User: The target is the HeH/LEM domain-containing protein.

Target sequence: MRTFKWSNEDETFQVDDSTGGGKDTCSDLLRNGAVEIKASKKESPTMSWKINDIREYLADNDVDYDRGDSKKELLARL

Starting binder: SLFLRRLAESLRSTLGGVESEVSPEMRRLREEAINELANATSPAEAAKIAQKYAREFRKKFGQPKSEAGQRLQNAIYLAVAKAKKAAQ

Structure prediction before any mutation:
């Protein structure tokens, strides 16, 4: 499910991109000036991230973790 | 105009072969949208019409699970985008 909005407006809508027709629609929307809204960060966390940024990513994705987890342990929960 | 006629035709061609797979209400909404778009006098008017039907579709049918329903919803969203771009 991808989320878009009209240029210069706040109204959003969703397109189911699980089908080829849905994927084609998403490409055509972008070609015609619709703006995609990303709900999460584009890249996955790595060991190069600061530990609090990894914790925030896990929280944003509803993944539980322990306060005492190392970076390695946090990344293993993904 | 040629643009507006093509826009209305994009909605008419969307369901080819699978028109019977959507409800009578969806078919009626599609026909109404085609007719209003065919009578639009500018890309800006067409954008308002297409957006009205996008909202009405979502109000009445939500997010359709069937491929035919999704094709129609997606065609309406594309019509909005194309009309807004042409109105610039």

Reply: The structures and binding changes here all come from a model's predictions for each variant, not from measurement.

User: The first variant swaps the binder's asparagine 74 to histidine, lysine 82 to aspartate and lysine 85 to glutamine, all in helix 4. Asn74 rests on the target's Thr25, Lys82 grazes its Asn32, and Lys85 lies against Asn32 while hydrogen bonding to the target's Arg31 backbone. What happens?

Reply: Predicted binding is much weaker, with no reliable placement of the binder. Losing two positive charges may hurt against this acidic target.

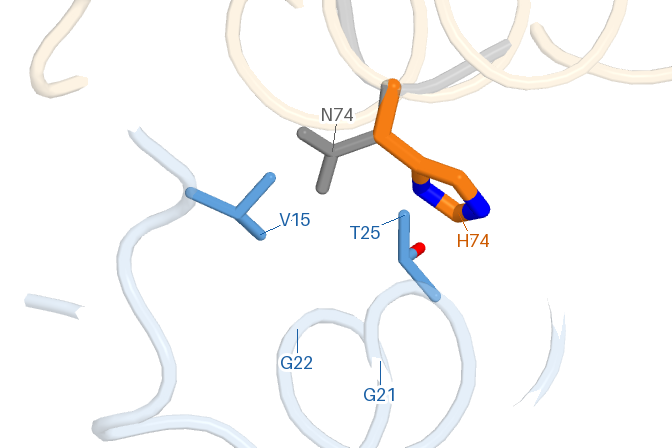
Asparagine 74 to histidine, overlaid on the starting pose, with the old side chain gray, the new one orange, and target residues Val15, Gly21, Gly22 and Thr25 blue. The close-ups each come from a single predicted structure, whose polar contacts are dashed; the text goes by what most predictions agree on, which may be fewer bonds.

User: What about lysine 82 to glutamate and lysine 85 to arginine, both beside the target's Asn32?

Reply: The pair is predicted to destabilize the complex greatly, leaving the pose uncertain. Arginine preserves the charge at 85, so the reversal at 82 is a suspect, though neither swap is tested alone.

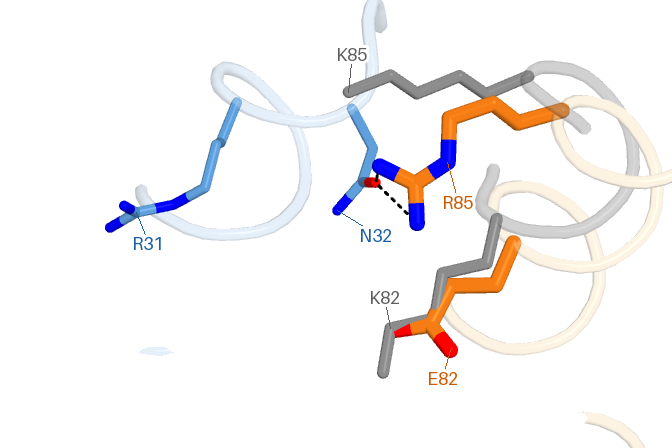
Lysine 85 to arginine and lysine 82 to glutamate, near the target's Arg31 and Asn32.

User: Next come tyrosine 77 to glycine, alanine 81 to methionine and lysine 85 to serine. Tyr77 lies against the target's Trp6 and Phe13, Ala81 against Trp6, and Lys85 reaches its Arg31.

Reply: These are expected to reduce affinity sharply, and no dependable complex emerges. Glycine removes an aromatic ring and tends to loosen helices, while methionine may crowd Trp6.

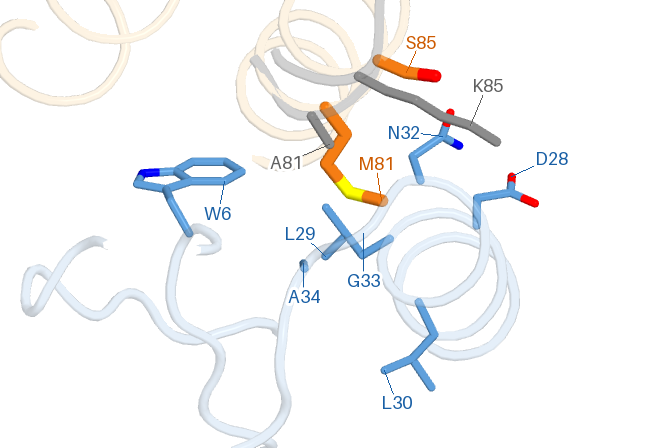
Lysine 85 to serine and alanine 81 to methionine, overlaid on the starting pose near the target's Trp6, Leu29 and Asn32.

User: Consider glycine 17 to glutamate, glutamine 51 to serine and valine 80 to isoleucine. Gly17, in helix 1, has no lasting contact. Gln51, in helix 3, hydrogen bonds to the target's Glu9, and Val80 touches its Trp6.

Reply: Predicted binding is greatly reduced, without a trustworthy pose. Serine may be too short to reach Glu9, and isoleucine may need more room than Trp6 allows.

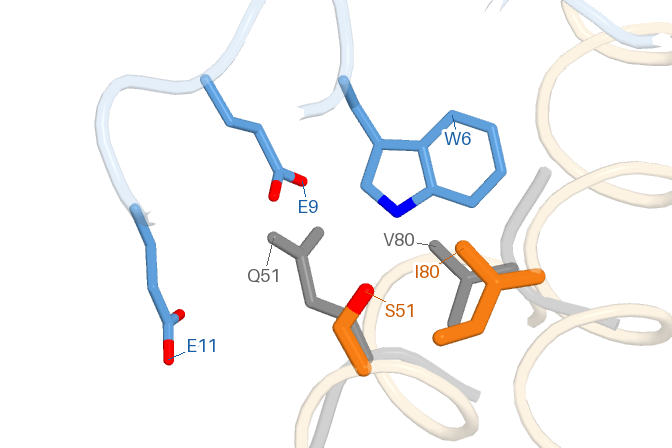
Glutamine 51 to serine and valine 80 to isoleucine, beside the target's Trp6, Glu9 and Glu11.

User: And valine 80 to glutamine, lysine 82 to glutamine and lysine 85 to tyrosine? The valine meets the target's Trp6, and the lysines its Asn32.

Reply: This variant is far inferior by the score, with its position unresolved. It gives up two positive charges and lengthens the side chain beside Trp6, and either could matter.

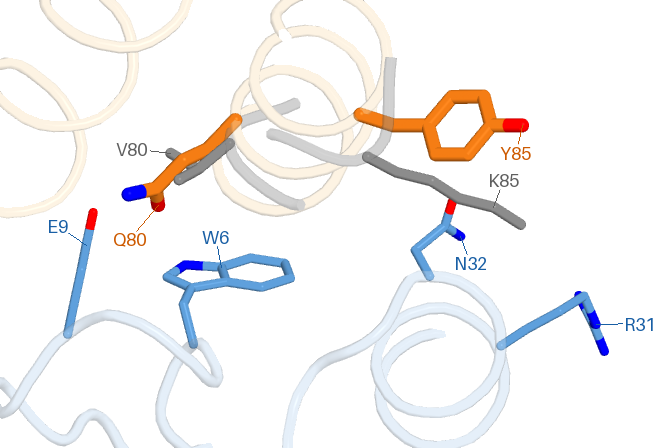
Valine 80 to glutamine and lysine 85 to tyrosine, with the target's Trp6, Glu9, Arg31 and Asn32.

User: Suppose we swap just valine 80 to leucine, at the target's Trp6, and lysine 85 to glutamine, at its Arg31 and Asn32.

Reply: Predicted binding is again much weaker, and the pose doubtful. Leucine stays hydrophobic, so its shape or the lost lysine may be responsible.

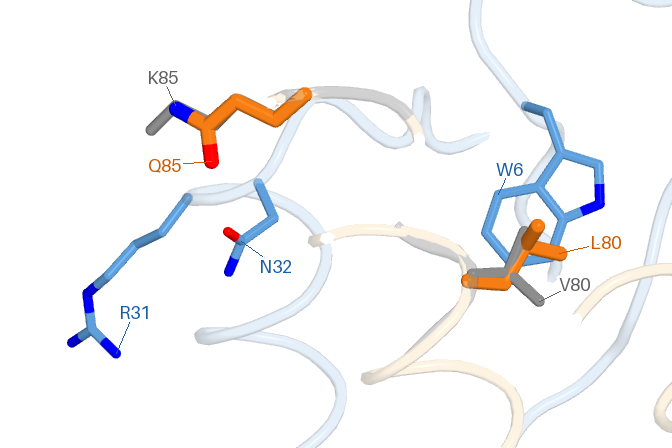
Lysine 85 to glutamine and valine 80 to leucine, overlaid on the starting pose near the target's Trp6, Arg31 and Asn32.

User: How about glutamine 51 to tyrosine and valine 80 to phenylalanine, replacing the partners of the target's Glu9 and Trp6?

Reply: They are predicted to destabilize the complex severely, and the binder finds no convincing position. Two added rings may overfill the space around Trp6.

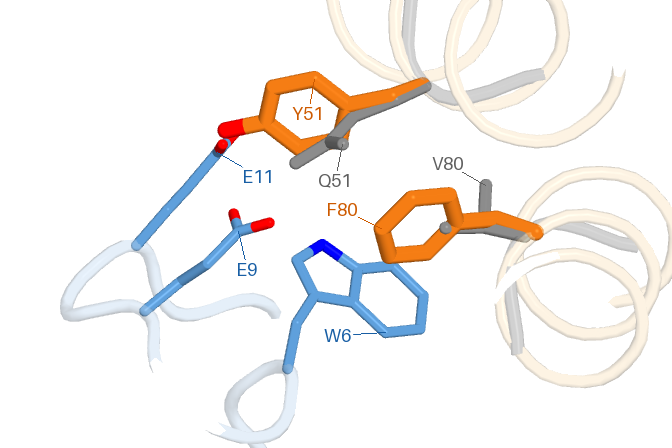
Glutamine 51 to tyrosine and valine 80 to phenylalanine, overlaid on the starting pose by the target's Trp6, Glu9 and Glu11.

User: Now take asparagine 74 to aspartate and valine 80 to threonine. The originals rest on the target's Thr25 and Trp6, respectively.

Reply: Predicted binding is stronger, and this becomes the baseline. Asp74 still touches Thr25, and Thr80 still touches Trp6. Both swaps preserve size and shape, which probably keeps the fit, but the contacts don't explain the gain.

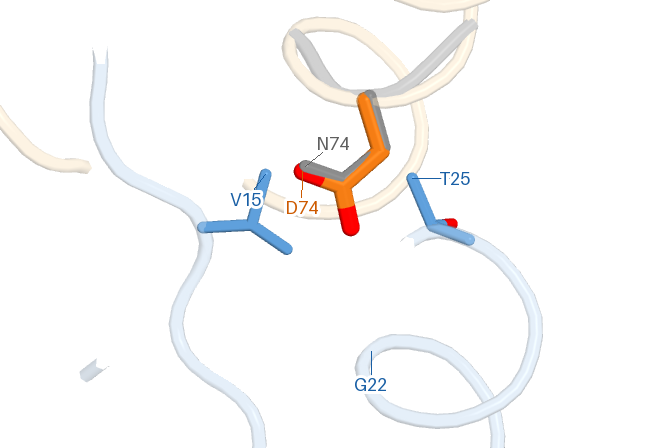
Asparagine 74 to aspartate, beside the target's Val15, Gly22 and Thr25.

User: From there, try glutamine 51 to threonine, glutamine 63 to leucine and aspartate 74 to asparagine. These contact the target's Glu9, Met1 and Thr25, respectively, with Gln63 in a loop.

Reply: Predicted binding is reduced. Thr51 loses touch with the target, while Leu63 and Asn74 keep their partners. The binder's Arg55 gains a salt bridge to Glu9, and its Lys82 settles against Asn32. The lost hydrogen bond at 51 or the reversal at 74 could account for the drop.

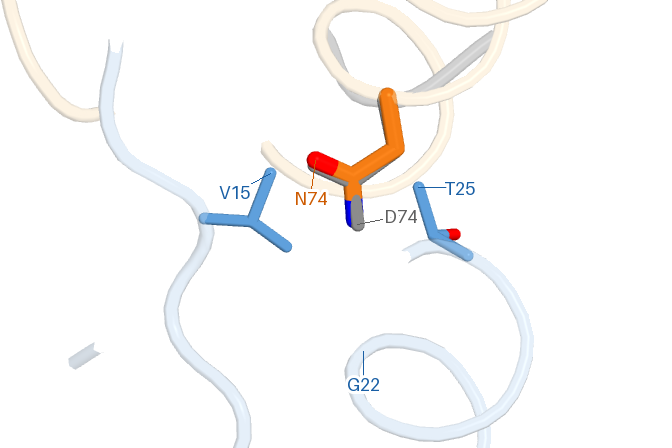
Aspartate 74 to asparagine, near the target's Val15, Gly22 and Thr25.

User: What of glutamine 70 to arginine, alanine 81 to glutamate and lysine 84 to aspartate? Gln70 brushes the target's Asp16 and Thr19. Ala81 and Lys84 touch its Trp6, and Lys84 forms a salt bridge with its Glu9.

Reply: A steep fall in affinity is expected, with no credible pose. Asp84 would likely repel Glu9, and Glu81 brings charge and bulk to a hydrophobic contact.

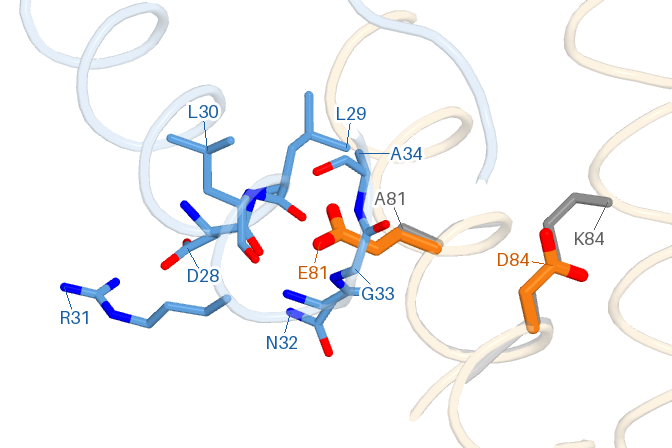
Lysine 84 to aspartate and alanine 81 to glutamate, overlaid on the baseline pose near the target's Asp28, Leu29 and Asn32.

User: And alanine 81 to serine with lysine 84 to methionine? Both originals touch the target's Trp6, and the lysine pairs with its Glu9.

Reply: Predicted binding is far weaker. Ser81 meets the target's Asn32 instead of Trp6, and Met84 touches its Trp6 and Asn8 but cannot form the salt bridge. The binder's Arg55 picks up Glu9 while no longer lying against the target's Glu11, and Asp74 hydrogen bonds to Thr25. Those gains apparently cannot cover the losses.

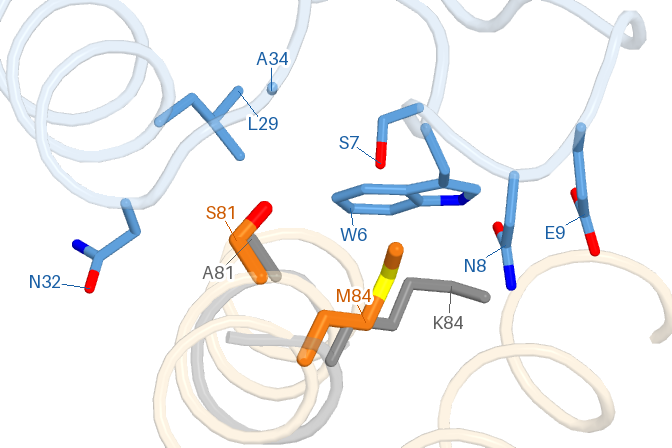
Alanine 81 to serine and lysine 84 to methionine, among the target's Trp6, Asn8, Glu9 and Asn32.

User: In helix 3, we have glutamine 51 to leucine and alanine 54 to serine. Gln51 hydrogen bonds to the target's Glu9, and Ala54 has no regular partner.

Reply: Predicted binding is essentially unchanged, so the baseline stays. Both new residues touch the target's Trp6, and the binder's Tyr77 gains a backbone hydrogen bond with it, while Ala81 loses contact. Arg55 and Lys84 of the binder add contacts with Glu9. The gains and losses seem to cancel.

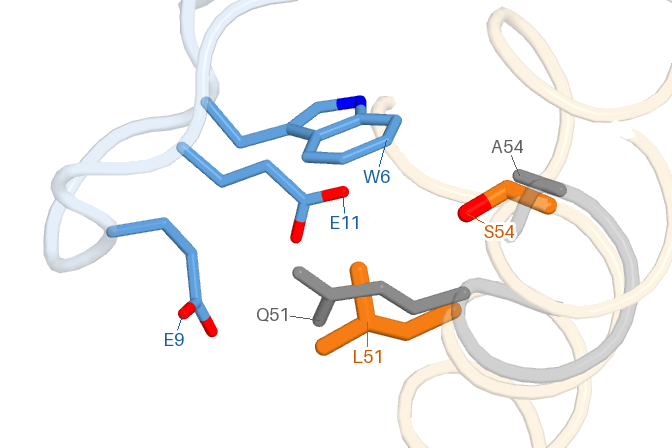
Glutamine 51 to leucine and alanine 54 to serine, with the target's Trp6, Glu9 and Glu11.

User: Then come glutamine 70 to aspartate, tyrosine 77 to asparagine and lysine 82 to arginine. Gln70 skims the target's Asp16 and Thr19, Tyr77 covers its Trp6 and Phe13, and Lys82 grazes its Asn32.

Reply: By the score this is much inferior, and its pose is unreliable. Asparagine, like glycine earlier, probably cannot replace the ring, and Asp70 may repel Asp16.

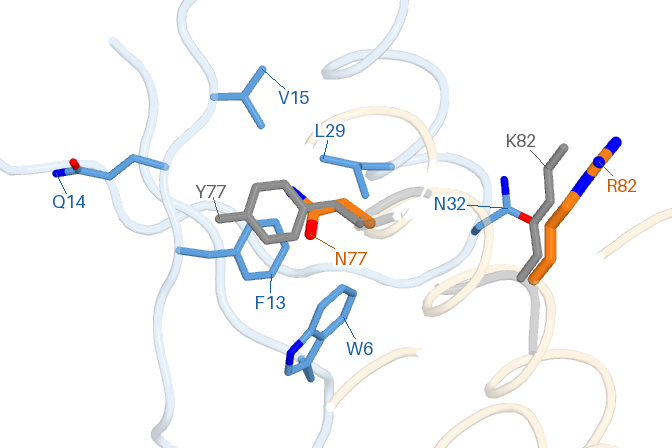
Tyrosine 77 to asparagine and lysine 82 to arginine, overlaid on the baseline pose near the target's Trp6, Phe13 and Asn32.

User: What about arginine 58 to tyrosine, lysine 82 to arginine and lysine 84 to methionine? Arg58, in helix 3, hydrogen bonds to the target's Thr12 backbone. Lys82 is near its Asn32, and Lys84 engages its Trp6 and Glu9.

Reply: The set is predicted to destabilize the complex heavily, leaving no clear pose. Removing two positive charges facing the target's acidic loop is a plausible cause.

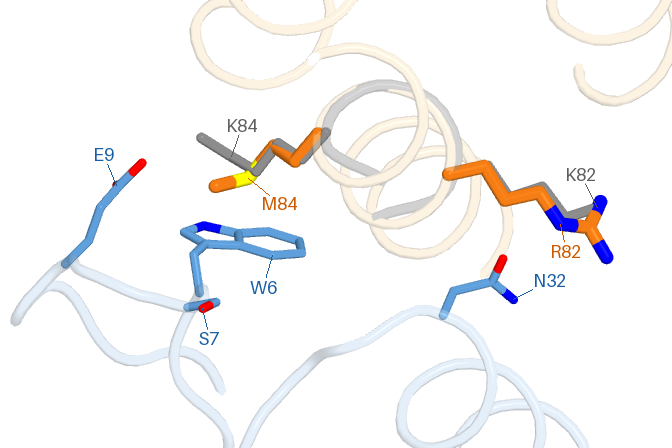
Lysine 84 to methionine and lysine 82 to arginine, overlaid on the baseline pose by the target's Trp6, Glu9 and Asn32.

User: Take aspartate 74 to glutamate and alanine 81 to leucine, at the contacts with the target's Thr25 and Trp6.

Reply: Predicted binding drops sharply, and the placement is uncertain. Both side chains grow, which may hold helix 4 away from the target.

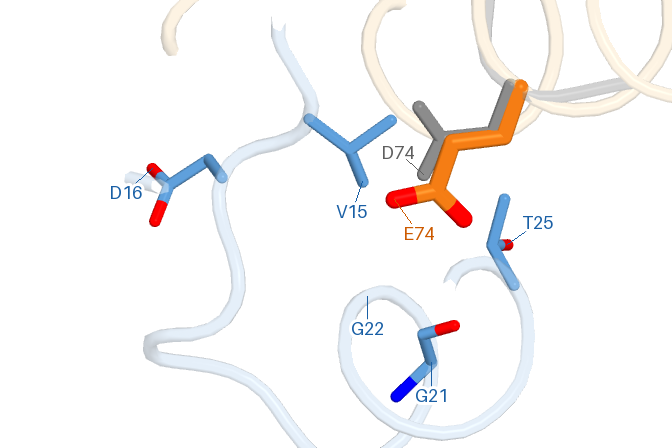
Aspartate 74 to glutamate, overlaid on the baseline pose near the target's Val15, Asp16 and Thr25.

User: Now consider arginine 30 to tyrosine, glutamine 51 to leucine and glutamine 63 to leucine. Arg30, in helix 2, has no stable contact, Gln51 bonds to the target's Glu9, and Gln63 touches its Met1.

Reply: These are expected to enhance affinity greatly, and all three enter the baseline. Leu51 lies against the target's Trp6 and Glu9, while Tyr30 and Leu63 make no steady contact. The binder's Ala54 reaches Trp6 as Ala81 leaves it, Arg55 pairs with Glu9, and Gln70 hydrogen bonds to the target's Thr19. Hydrophobic cover for Trp6 may help, but Leu51 brought no gain alongside Ser54, so the credit belongs to the combination.

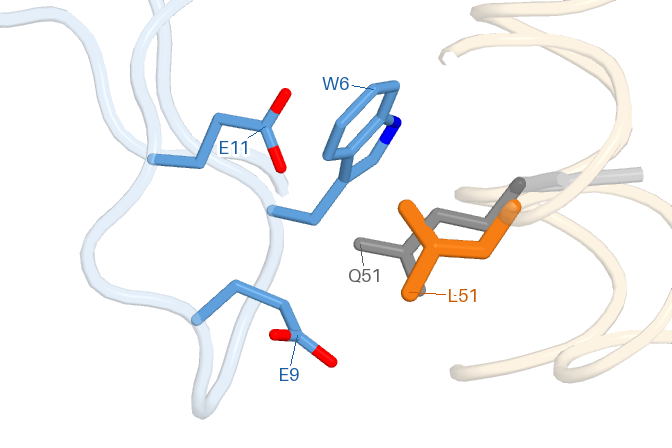
Glutamine 51 to leucine, beside the target's Trp6, Glu9 and Glu11.

User: How do arginine 58 to aspartate, leucine 78 to tyrosine and lysine 84 to asparagine fare? Arg58 bonds to the target's Glu11 and Thr12, Leu78 rests on its Asp28 and Leu29, and Lys84 engages its Trp6, Ser7 and Glu9.

Reply: Predicted binding is far weaker, with no settled pose. Neither salt bridge, to Glu11 or Glu9, can survive these swaps, and tyrosine may be too large against the target's helix.

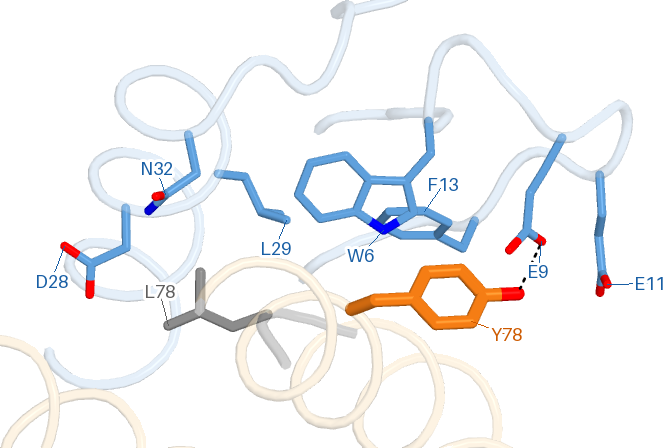
Leucine 78 to tyrosine, with target residues including Phe13, Asp28, Leu29 and Asn32.

User: Which design is best overall?

Reply: The one that adds Tyr30, Leu51, Leu63, Asp74 and Thr80 to the starting binder. Its predicted binding is much stronger, with a confidently modelled interface.

Final sequence: SLFLRRLAESLRSTLGGVESEVSPEMRRLYEEAINELANATSPAEAAKIALKYAREFRKKFGLPKSEAGQRLQDAIYLATAKAKKAAQ

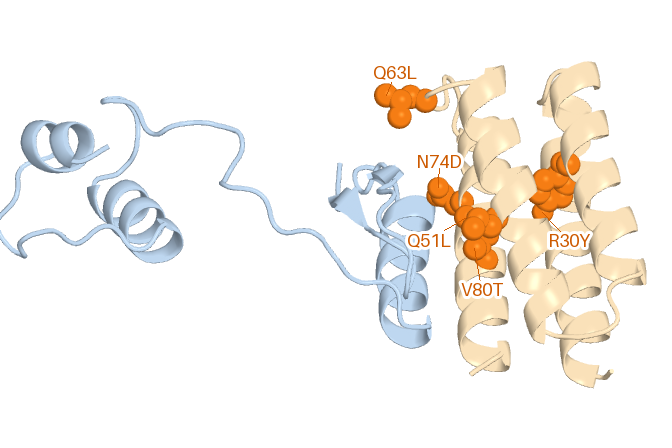
The final complex, with the target pale blue, the binder pale orange and the changed side chains as orange spheres.

User: What does this target want from a binder?

Reply: The predictions favor enclosing the target's Trp6 with helices 3 and 4: leucine at 51, alanine at 54, compact threonine at 80, and tyrosine at 77, which also reaches the target's Phe13. They favor positive side chains, Arg55, Arg58 and Lys84, opposite the target's Glu9 and Glu11.

Further along, the binder's Gln70 hydrogen bonds to the target's Asp16 backbone and Thr19, and its short Asp74 to Thr25. Leu78 supplies hydrophobic contact at the target's Asp28 and Leu29, while Lys82 and Lys85 meet its Asn32, with Lys85 also bonding to the Arg31 backbone.

Since swaps always come in groups, individual effects remain inferences. Still, the predictions argue against enlarging positions 74, 80 or 81, removing the ring at 77, or replacing Arg58 or the lysines at 82, 84 and 85.